Nanobody designs against a Mesorhizobium tetracyclin repressor-like domain

The starting design is a 119-residue nanobody, modelled with all three CDR loops and one framework residue against the tetracyclin repressor-like C-terminal domain-containing protein of an unclassified Mesorhizobium. All structures and binding outcomes here are computed, and none has been measured.

Target: MELARINRSNSYSSAAWSRAIESCIKEAQVDGSIRKDIHPQTIASFLLNAWEGTVMRGKVDKDRTAFAAFEKVVFTTLS

Starting nanobody: QVQLVESGGGLVQAGGSLRLSCAASGSTSDINRRGWYRQAPGKQRELVATINTNGYIDYADSVKGRFTISRDNAKNTVYLQMNSLKPEDTAVYYCRHISYGFSGLSSYWGQGTQVTVSS

This is the structural model for those sequences.
Amino acid sequence: MELARINRSNSYSSAAWSRAIESCIKEAQVDGSIRKDIHPQTIASFLLNAWEGTVMRGKVDKDRTAFAAFEKVVFTTLS
Amino acid sequence: QVQLVESGGGLVQAGGSLRLSCAASGSTSDINRRGWYRQAPGKQRELVATINTNGYIDYADSVKGRFTISRDNAKNTVYLQMNSLKPEDTAVYYCRHISYGFSGLSSYWGQGTQVTVSS
Repeated sequence: MELARINRSNSYSSAAWSRAIESCIKEAQVDGSIRKDIHPQTIASFLLNAWEGTVMRGKVDKDRTAFAAFEKVVFTTLS
Repeated sequence: QVQLVESGGGLVQAGGSLRLSCAASGSTSDINRRGWYRQAPGKQRELVATINTNGYIDYADSVKGRFTISRDNAKNTVYLQMNSLKPEDTAVYYCRHISYGFSGLSSYWGQGTQVTVSS
């Protein structure tokens, strides 16, 4: 019951966030702000998953290490 | 704060070659992308070629095989070698530098250099 509600809620949020991220990625690829050789859906899925993991790790570790790693890897990969 | 100085534009006959240079000064990030855009009269600015820190290069379809982008890190300069030039390559060419850092994306543009290809 509670797990089902949590999963459904997370699913809706993830889908909405994924589509929003995908739209931004498409615009950035057209603009030349990020590389074009990775599909927007793939990038959006990765970013959403990686960001959720980054936030969770940040709460546990109570420092900025996970956020710095996220930023570095994302910029290295997408530039 | 990044400043860009373009050079190498000019007038050339169709079939000829030009080499554009874009020298950067100021605080550049470790992760960046630099490239060339062009704008012909009455048209929107379009991407021509880019190179990122890792050496990933992207070209517009219209210039593939004719233009080559390269970089000299010691001089903080990016070059565009333009061969087999055509009248439709006539445009103002702008260098763009993108820095990726904790503040997100920062985009810097040069002043533009005119390339004119006569038939």

Numbering runs sequentially along each chain, without an antibody scheme, and every mutation is in the nanobody. The nanobody covers two patches of the target: a helix end and loop from Asp31 to Asp37, and the stretch from Glu71 to the terminal Ser79. Its Tyr100 bridges the two, while its Tyr37 hydrogen-bonds to the backbone of target Asp31 and its Asp58 forms a salt bridge with target Lys36. This is the initial working design.

The first design changes isoleucine 31 to leucine in CDR1 and glycine 104 to histidine in CDR3. Ile31 rests on the target's Lys72, Phe75 and Thr76, and Gly104 grazes Phe75. The pair is predicted to be tolerated, with no real gain, and is not kept. Leucine gives up target Lys72, histidine only brushes Glu71 and Phe75, and the nanobody's Ser103 gains a backbone hydrogen bond to Glu71.

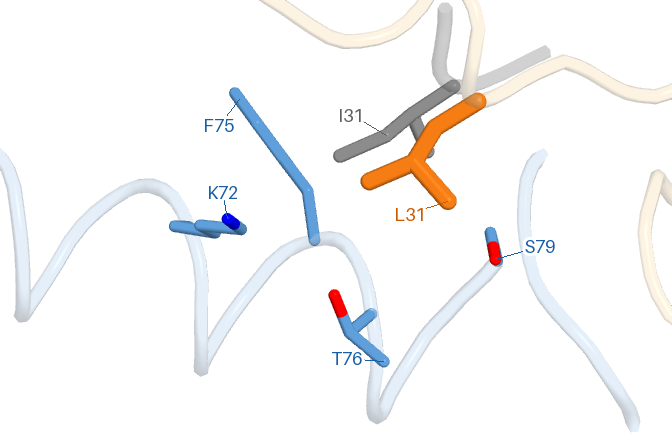
Isoleucine 31 to leucine, with the old side chain gray, the new one orange, and target Lys72, Phe75, Thr76 and Ser79 blue. In every panel, a dashed line is a polar contact in that particular model; a bond that most other predictions lack is treated as absent in the text.

Next come arginine 33 to valine (CDR1), tyrosine 56 to valine (CDR2) and arginine 96 to glutamine (CDR3). Arg33 hydrogen-bonds to the backbone of target Ser79, and Tyr56 lies against target Arg35 and Asp37. Arg96 forms a salt bridge with target Asp31 and hydrogen-bonds to its backbone and to Ser33. The modelled interface deteriorates sharply, leaving no reliable pose. Losing both arginines' polar contacts is a plausible cause.

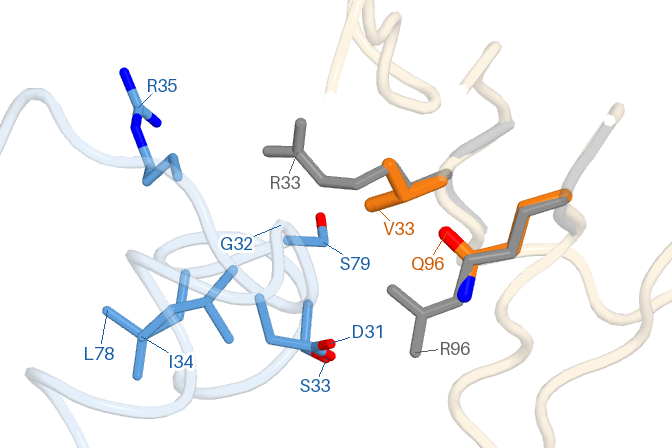
Arginine 33 to valine and arginine 96 to glutamine, overlaid on the earlier pose near target Asp31, Ser33 and Ser79.

The third design combines tyrosine 56 to glutamine, tyrosine 100 to phenylalanine and glycine 101 to alanine. Tyr56 covers target Arg35 and Asp37. In CDR3, Tyr100 hydrogen-bonds to the target's Ser33 backbone and leans on Phe75 and Ser79, while Gly101 skims Glu71 and Phe75. The combination is predicted to be very damaging, and its placement is uncertain. Phenylalanine lacks the hydroxyl that presumably makes the hydrogen bond, though the other mutations may contribute.

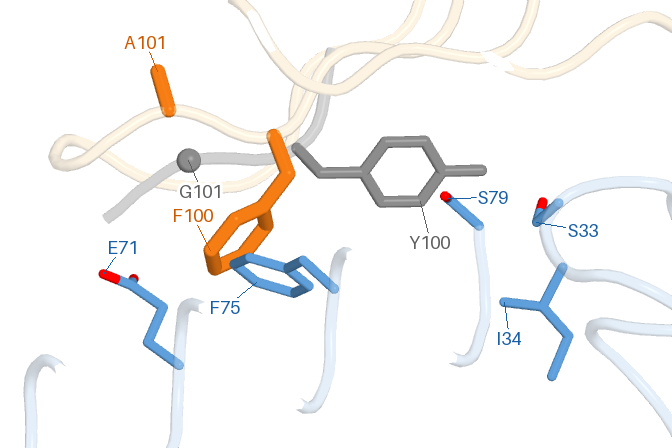
Tyrosine 100 to phenylalanine and glycine 101 to alanine, overlaid on the earlier pose near target Ser33, Glu71 and Phe75.

Arginine 96 to tyrosine and tyrosine 100 to tryptophan alter the residues holding target Asp31 and Ser33. This design comes out far behind in the prediction, without a dependable pose. Tyrosine cannot supply the salt bridge, and tryptophan may fit poorly between the patches.

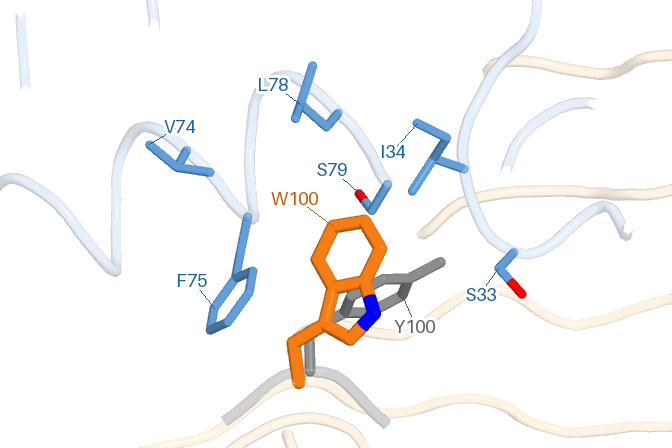
Tyrosine 100 to tryptophan, overlaid on the earlier pose near target Ser33, Phe75 and Ser79.

The fifth design makes isoleucine 31 to tyrosine, on the target's Lys72, Phe75 and Thr76, and phenylalanine 102 to tyrosine, in CDR3 where the backbone hydrogen-bonds to target Glu71. The pair is predicted to be harmful and yields no convincing placement. A large ring at 31 might crowd the target helix.

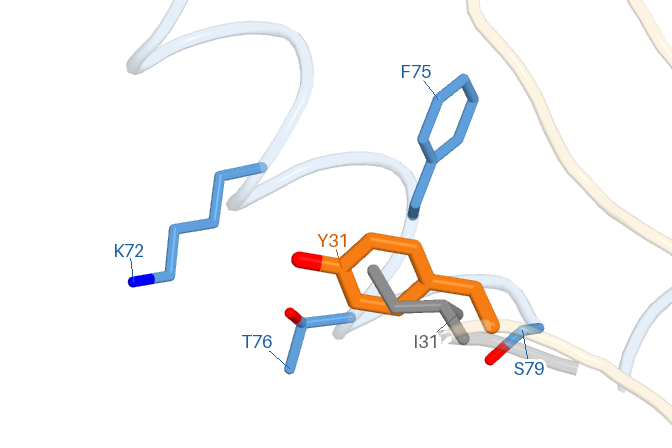
Isoleucine 31 to tyrosine beside target Lys72, Phe75 and Thr76.

Three CDR3 mutations follow: isoleucine 98 to leucine, tyrosine 100 to arginine and phenylalanine 102 to leucine. Ile98 sits on target Ser33, Tyr100 spans Ser33, Phe75 and Ser79, and Phe102 bonds to Glu71. The modelled interface deteriorates and the pose is unresolved. A flexible, charged arginine may substitute poorly for a ring against target Phe75.

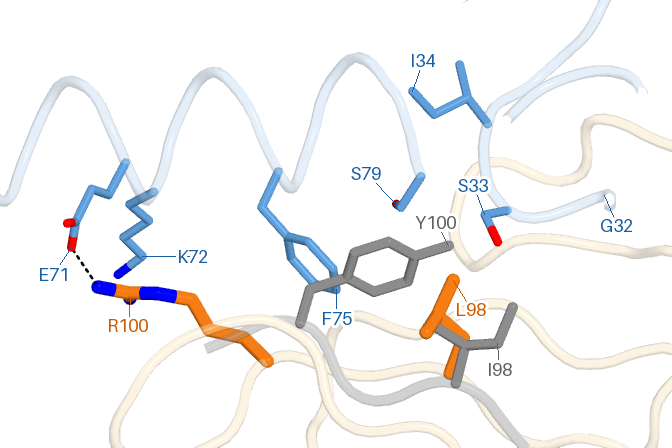
Tyrosine 100 to arginine and isoleucine 98 to leucine near target Ser33 and Phe75.

The seventh design joins isoleucine 31 to tyrosine, tyrosine 100 to arginine and glycine 104 to aspartate. All three original residues touch target Phe75, the glycine only faintly. It comes out behind in the prediction, with no trustworthy pose. Two new charges near that nonpolar ring could be costly.

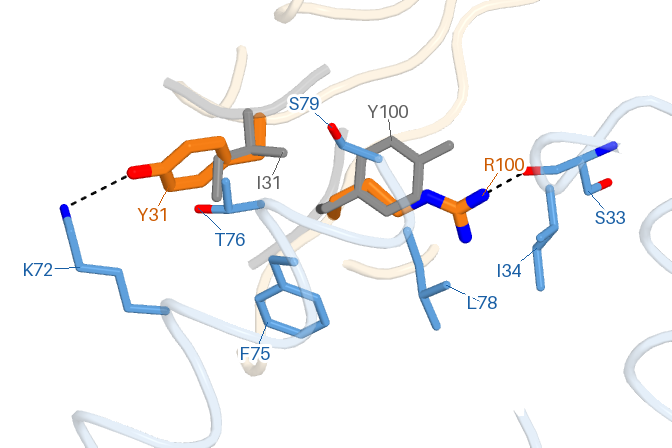
Tyrosine 100 to arginine and isoleucine 31 to tyrosine near target Ser33, Phe75 and Thr76.

Arginine 96 to serine and phenylalanine 102 to tyrosine change the partners of target Asp31 and Glu71, respectively. They are predicted to be highly harmful, and the nanobody finds no settled position. Serine is uncharged and probably too short to replace arginine's contacts.

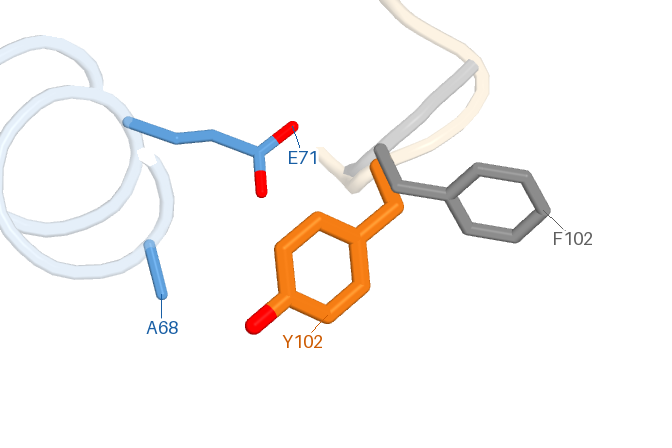
Phenylalanine 102 to tyrosine, overlaid on the earlier pose near target Ala68 and Glu71.

The ninth design carries tyrosine 56 to leucine, where the ring lies on target Arg35 and Asp37. The modelled interface improves, and this becomes the working design. Leucine touches the same residues, so the contacts do not explain the gain. A smaller nonpolar group may simply fit better along the arginine's carbon chain.

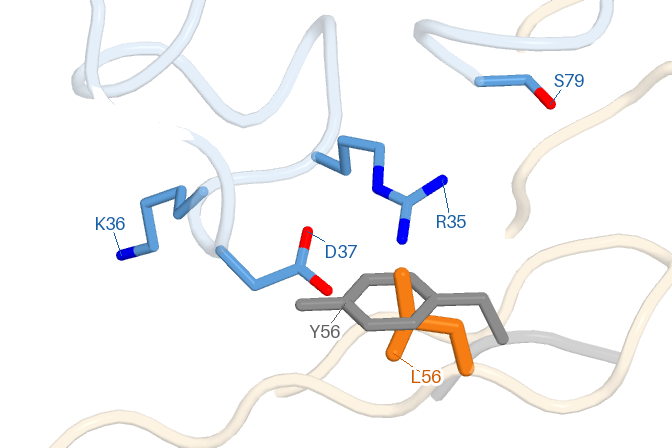
Tyrosine 56 to leucine beside target Arg35 and Asp37.

Onto this go arginine 96 to aspartate, glycine 101 to leucine and phenylalanine 102 to isoleucine. Arg96 pairs with target Asp31, while Gly101 grazes Glu71 and Phe75, and Phe102 now only skims Glu71. The set is predicted to be severely damaging, with no credible pose. Aspartate facing the target's aspartate would likely turn attraction into repulsion.

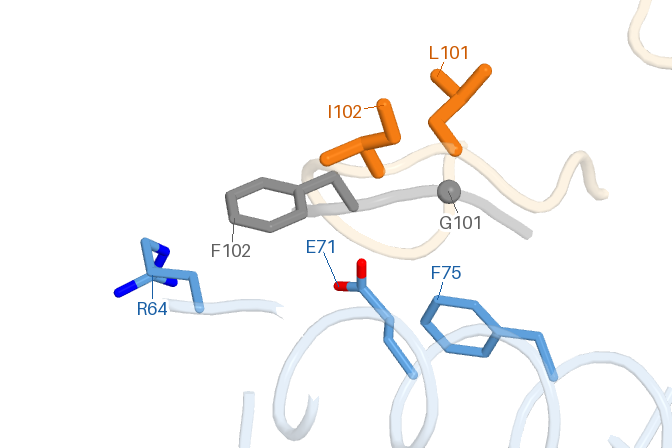
Phenylalanine 102 to isoleucine and glycine 101 to leucine, overlaid on the earlier pose near target Glu71 and Phe75.

The next design pairs asparagine 52 to leucine with glycine 104 to arginine. Asn52, in CDR2, rests on target Ser79 and hydrogen-bonds to its backbone, while Gly104 lightly touches Phe75. The prediction puts it far behind and cannot place it firmly. Leucine's side chain cannot make that bond, which may account for part of the loss.

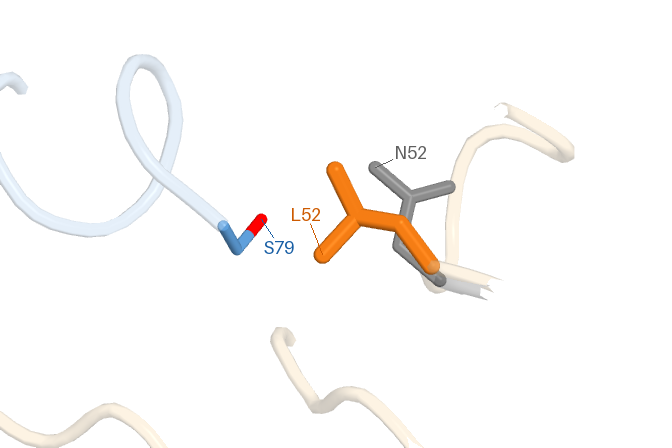
Asparagine 52 to leucine, overlaid on the earlier pose beside target Ser79.

Leucine 56 to asparagine and arginine 96 to leucine replace the packing on target Arg35 and Asp37 and the salt bridge to Asp31. The modelled interface deteriorates greatly, and no pose stands out. Leaving target Asp31 without a positive partner is again a likely factor.

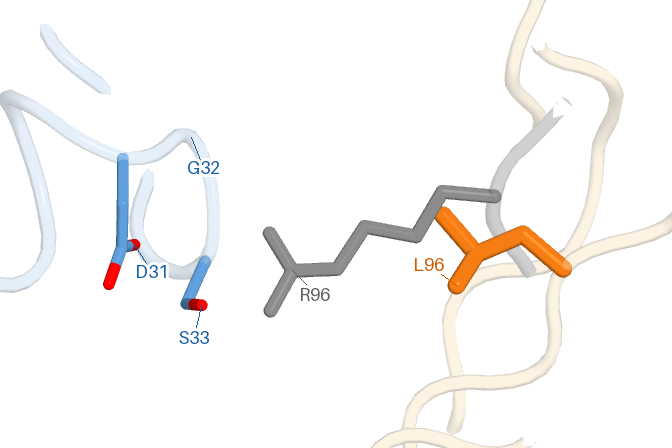
Arginine 96 to leucine near target Asp31, Gly32 and Ser33.

The thirteenth design makes isoleucine 31 to leucine, against target Lys72, Phe75 and Thr76, and isoleucine 98 to valine, against target Ser33. The pair is predicted to be advantageous and joins Leu56 in the working design. Leu31 trades target Lys72 for Ser79, Val98 only brushes Ser33, and the nanobody's Arg33 gains contact with target Ile34. The loops may settle more comfortably, but neither mutation can be credited alone.

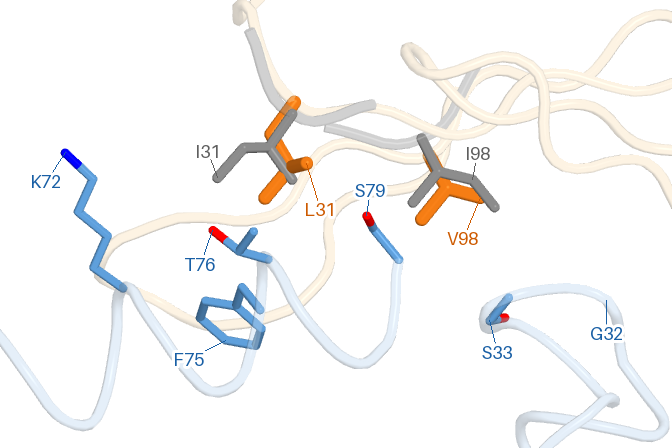
Isoleucine 31 to leucine and isoleucine 98 to valine near target Ser33, Phe75, Thr76 and Ser79.

Phenylalanine 102 to aspartate changes a residue in only faint contact with target Glu71. It is predicted to be harmful. The new carboxylate sits close to that of Glu71, suggesting repulsion, and the nanobody's Arg33 loses target Ile34.

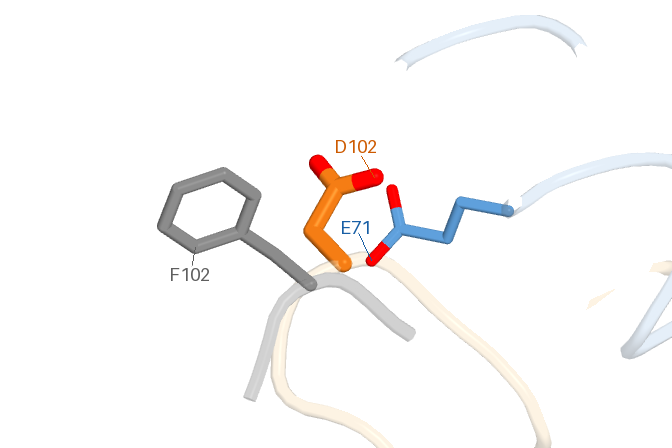
Phenylalanine 102 to aspartate beside target Glu71.

The fifteenth design combines arginine 96 to lysine, phenylalanine 102 to leucine and glycine 104 to tryptophan. Arg96 holds target Asp31 and Ser33, Phe102 grazes Glu71, and Gly104 has no consistent partner. It comes out ahead in the prediction and becomes the working design. Lys96 preserves the salt bridge and hydrogen bonds, and Val98 regains its packing on target Ser33. Leu102 lies against the target's Phe70 and Glu71, and Trp104 against Ile25, Phe75 and Leu78. Added nonpolar burial probably helps, though the individual contributions are unknown.

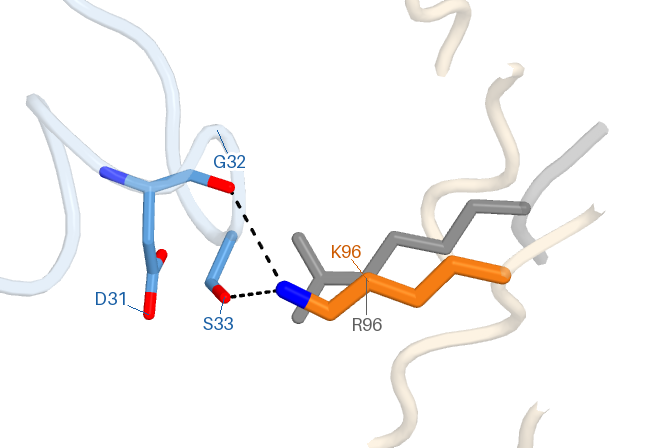
Arginine 96 to lysine near target Asp31, Gly32 and Ser33.

Asparagine 52 to leucine and leucine 56 to tyrosine alter the CDR2 residues that hydrogen-bond to target Ser79 and rest on target Arg35. The modelled interface deteriorates substantially. Leu52 touches Ser79 without the bond, and Tyr56 finds no stable partner. The nanobody's Arg33 and Trp104 gain contacts with target Ser33 and Met1, respectively, but Leu31 leaves target Thr76, Asp58 stops packing on Lys36, and Lys96 loses its bond to the Asp31 backbone. These scattered changes suggest the whole nanobody shifts.

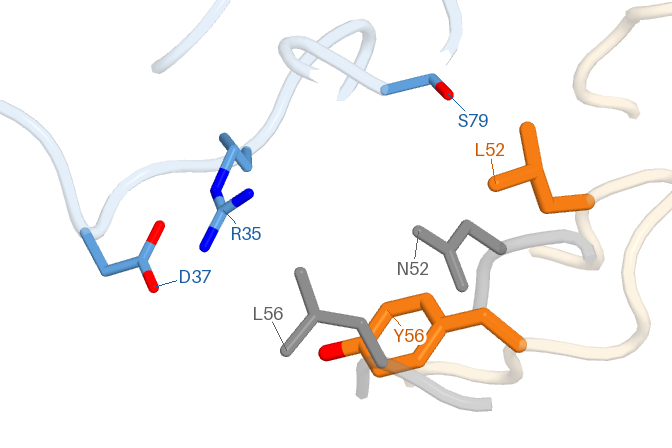
Asparagine 52 to leucine and leucine 56 to tyrosine near target Arg35, Asp37 and Ser79.

The best design is therefore the fifteenth, carrying Leu31, Leu56, Lys96, Val98, Leu102 and Trp104. It comes out far ahead of the start in the prediction, with moderate confidence in its interface.

Final nanobody: QVQLVESGGGLVQAGGSLRLSCAASGSTSDLNRRGWYRQAPGKQRELVATINTNGLIDYADSVKGRFTISRDNAKNTVYLQMNSLKPEDTAVYYCKHVSYGLSWLSSYWGQGTQVTVSS

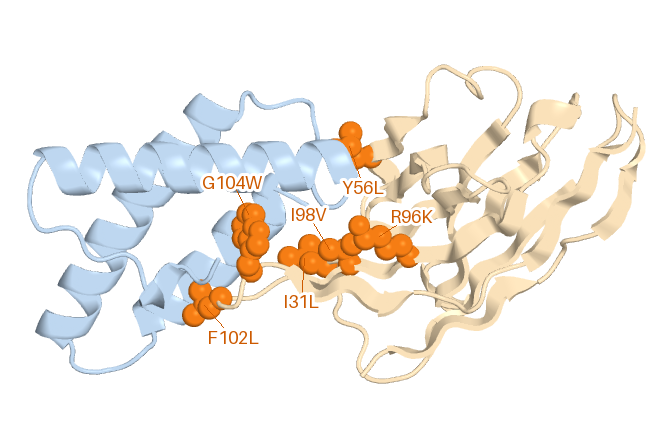
The final complex, with the target pale blue, the nanobody pale orange and the mutated side chains as orange spheres.

The predictions favor polar anchors flanked by nonpolar packing. On the nanobody, that means lysine or arginine at 96 for target Asp31, tyrosine at 100 bridging target Ser33 and Phe75, and Asn52 and Arg33 bonding to target Ser79. Every design giving up one of these fares worse, although always alongside other mutations. Tyr37 and Asp58 keep their polar contacts in the best design but are never varied. For packing, the predictions favor leucine at 56 on target Arg35 and, as parts of combinations, leucine at 31 on Phe75 and Thr76, valine at 98 on Ser33, leucine at 102 on Phe70, and tryptophan at 104 on Ile25, Phe75 and Leu78. They argue against an acidic residue at 102 beside target Glu71 and, less directly, against tyrosine at 31 or a neutral or negative side chain at 96.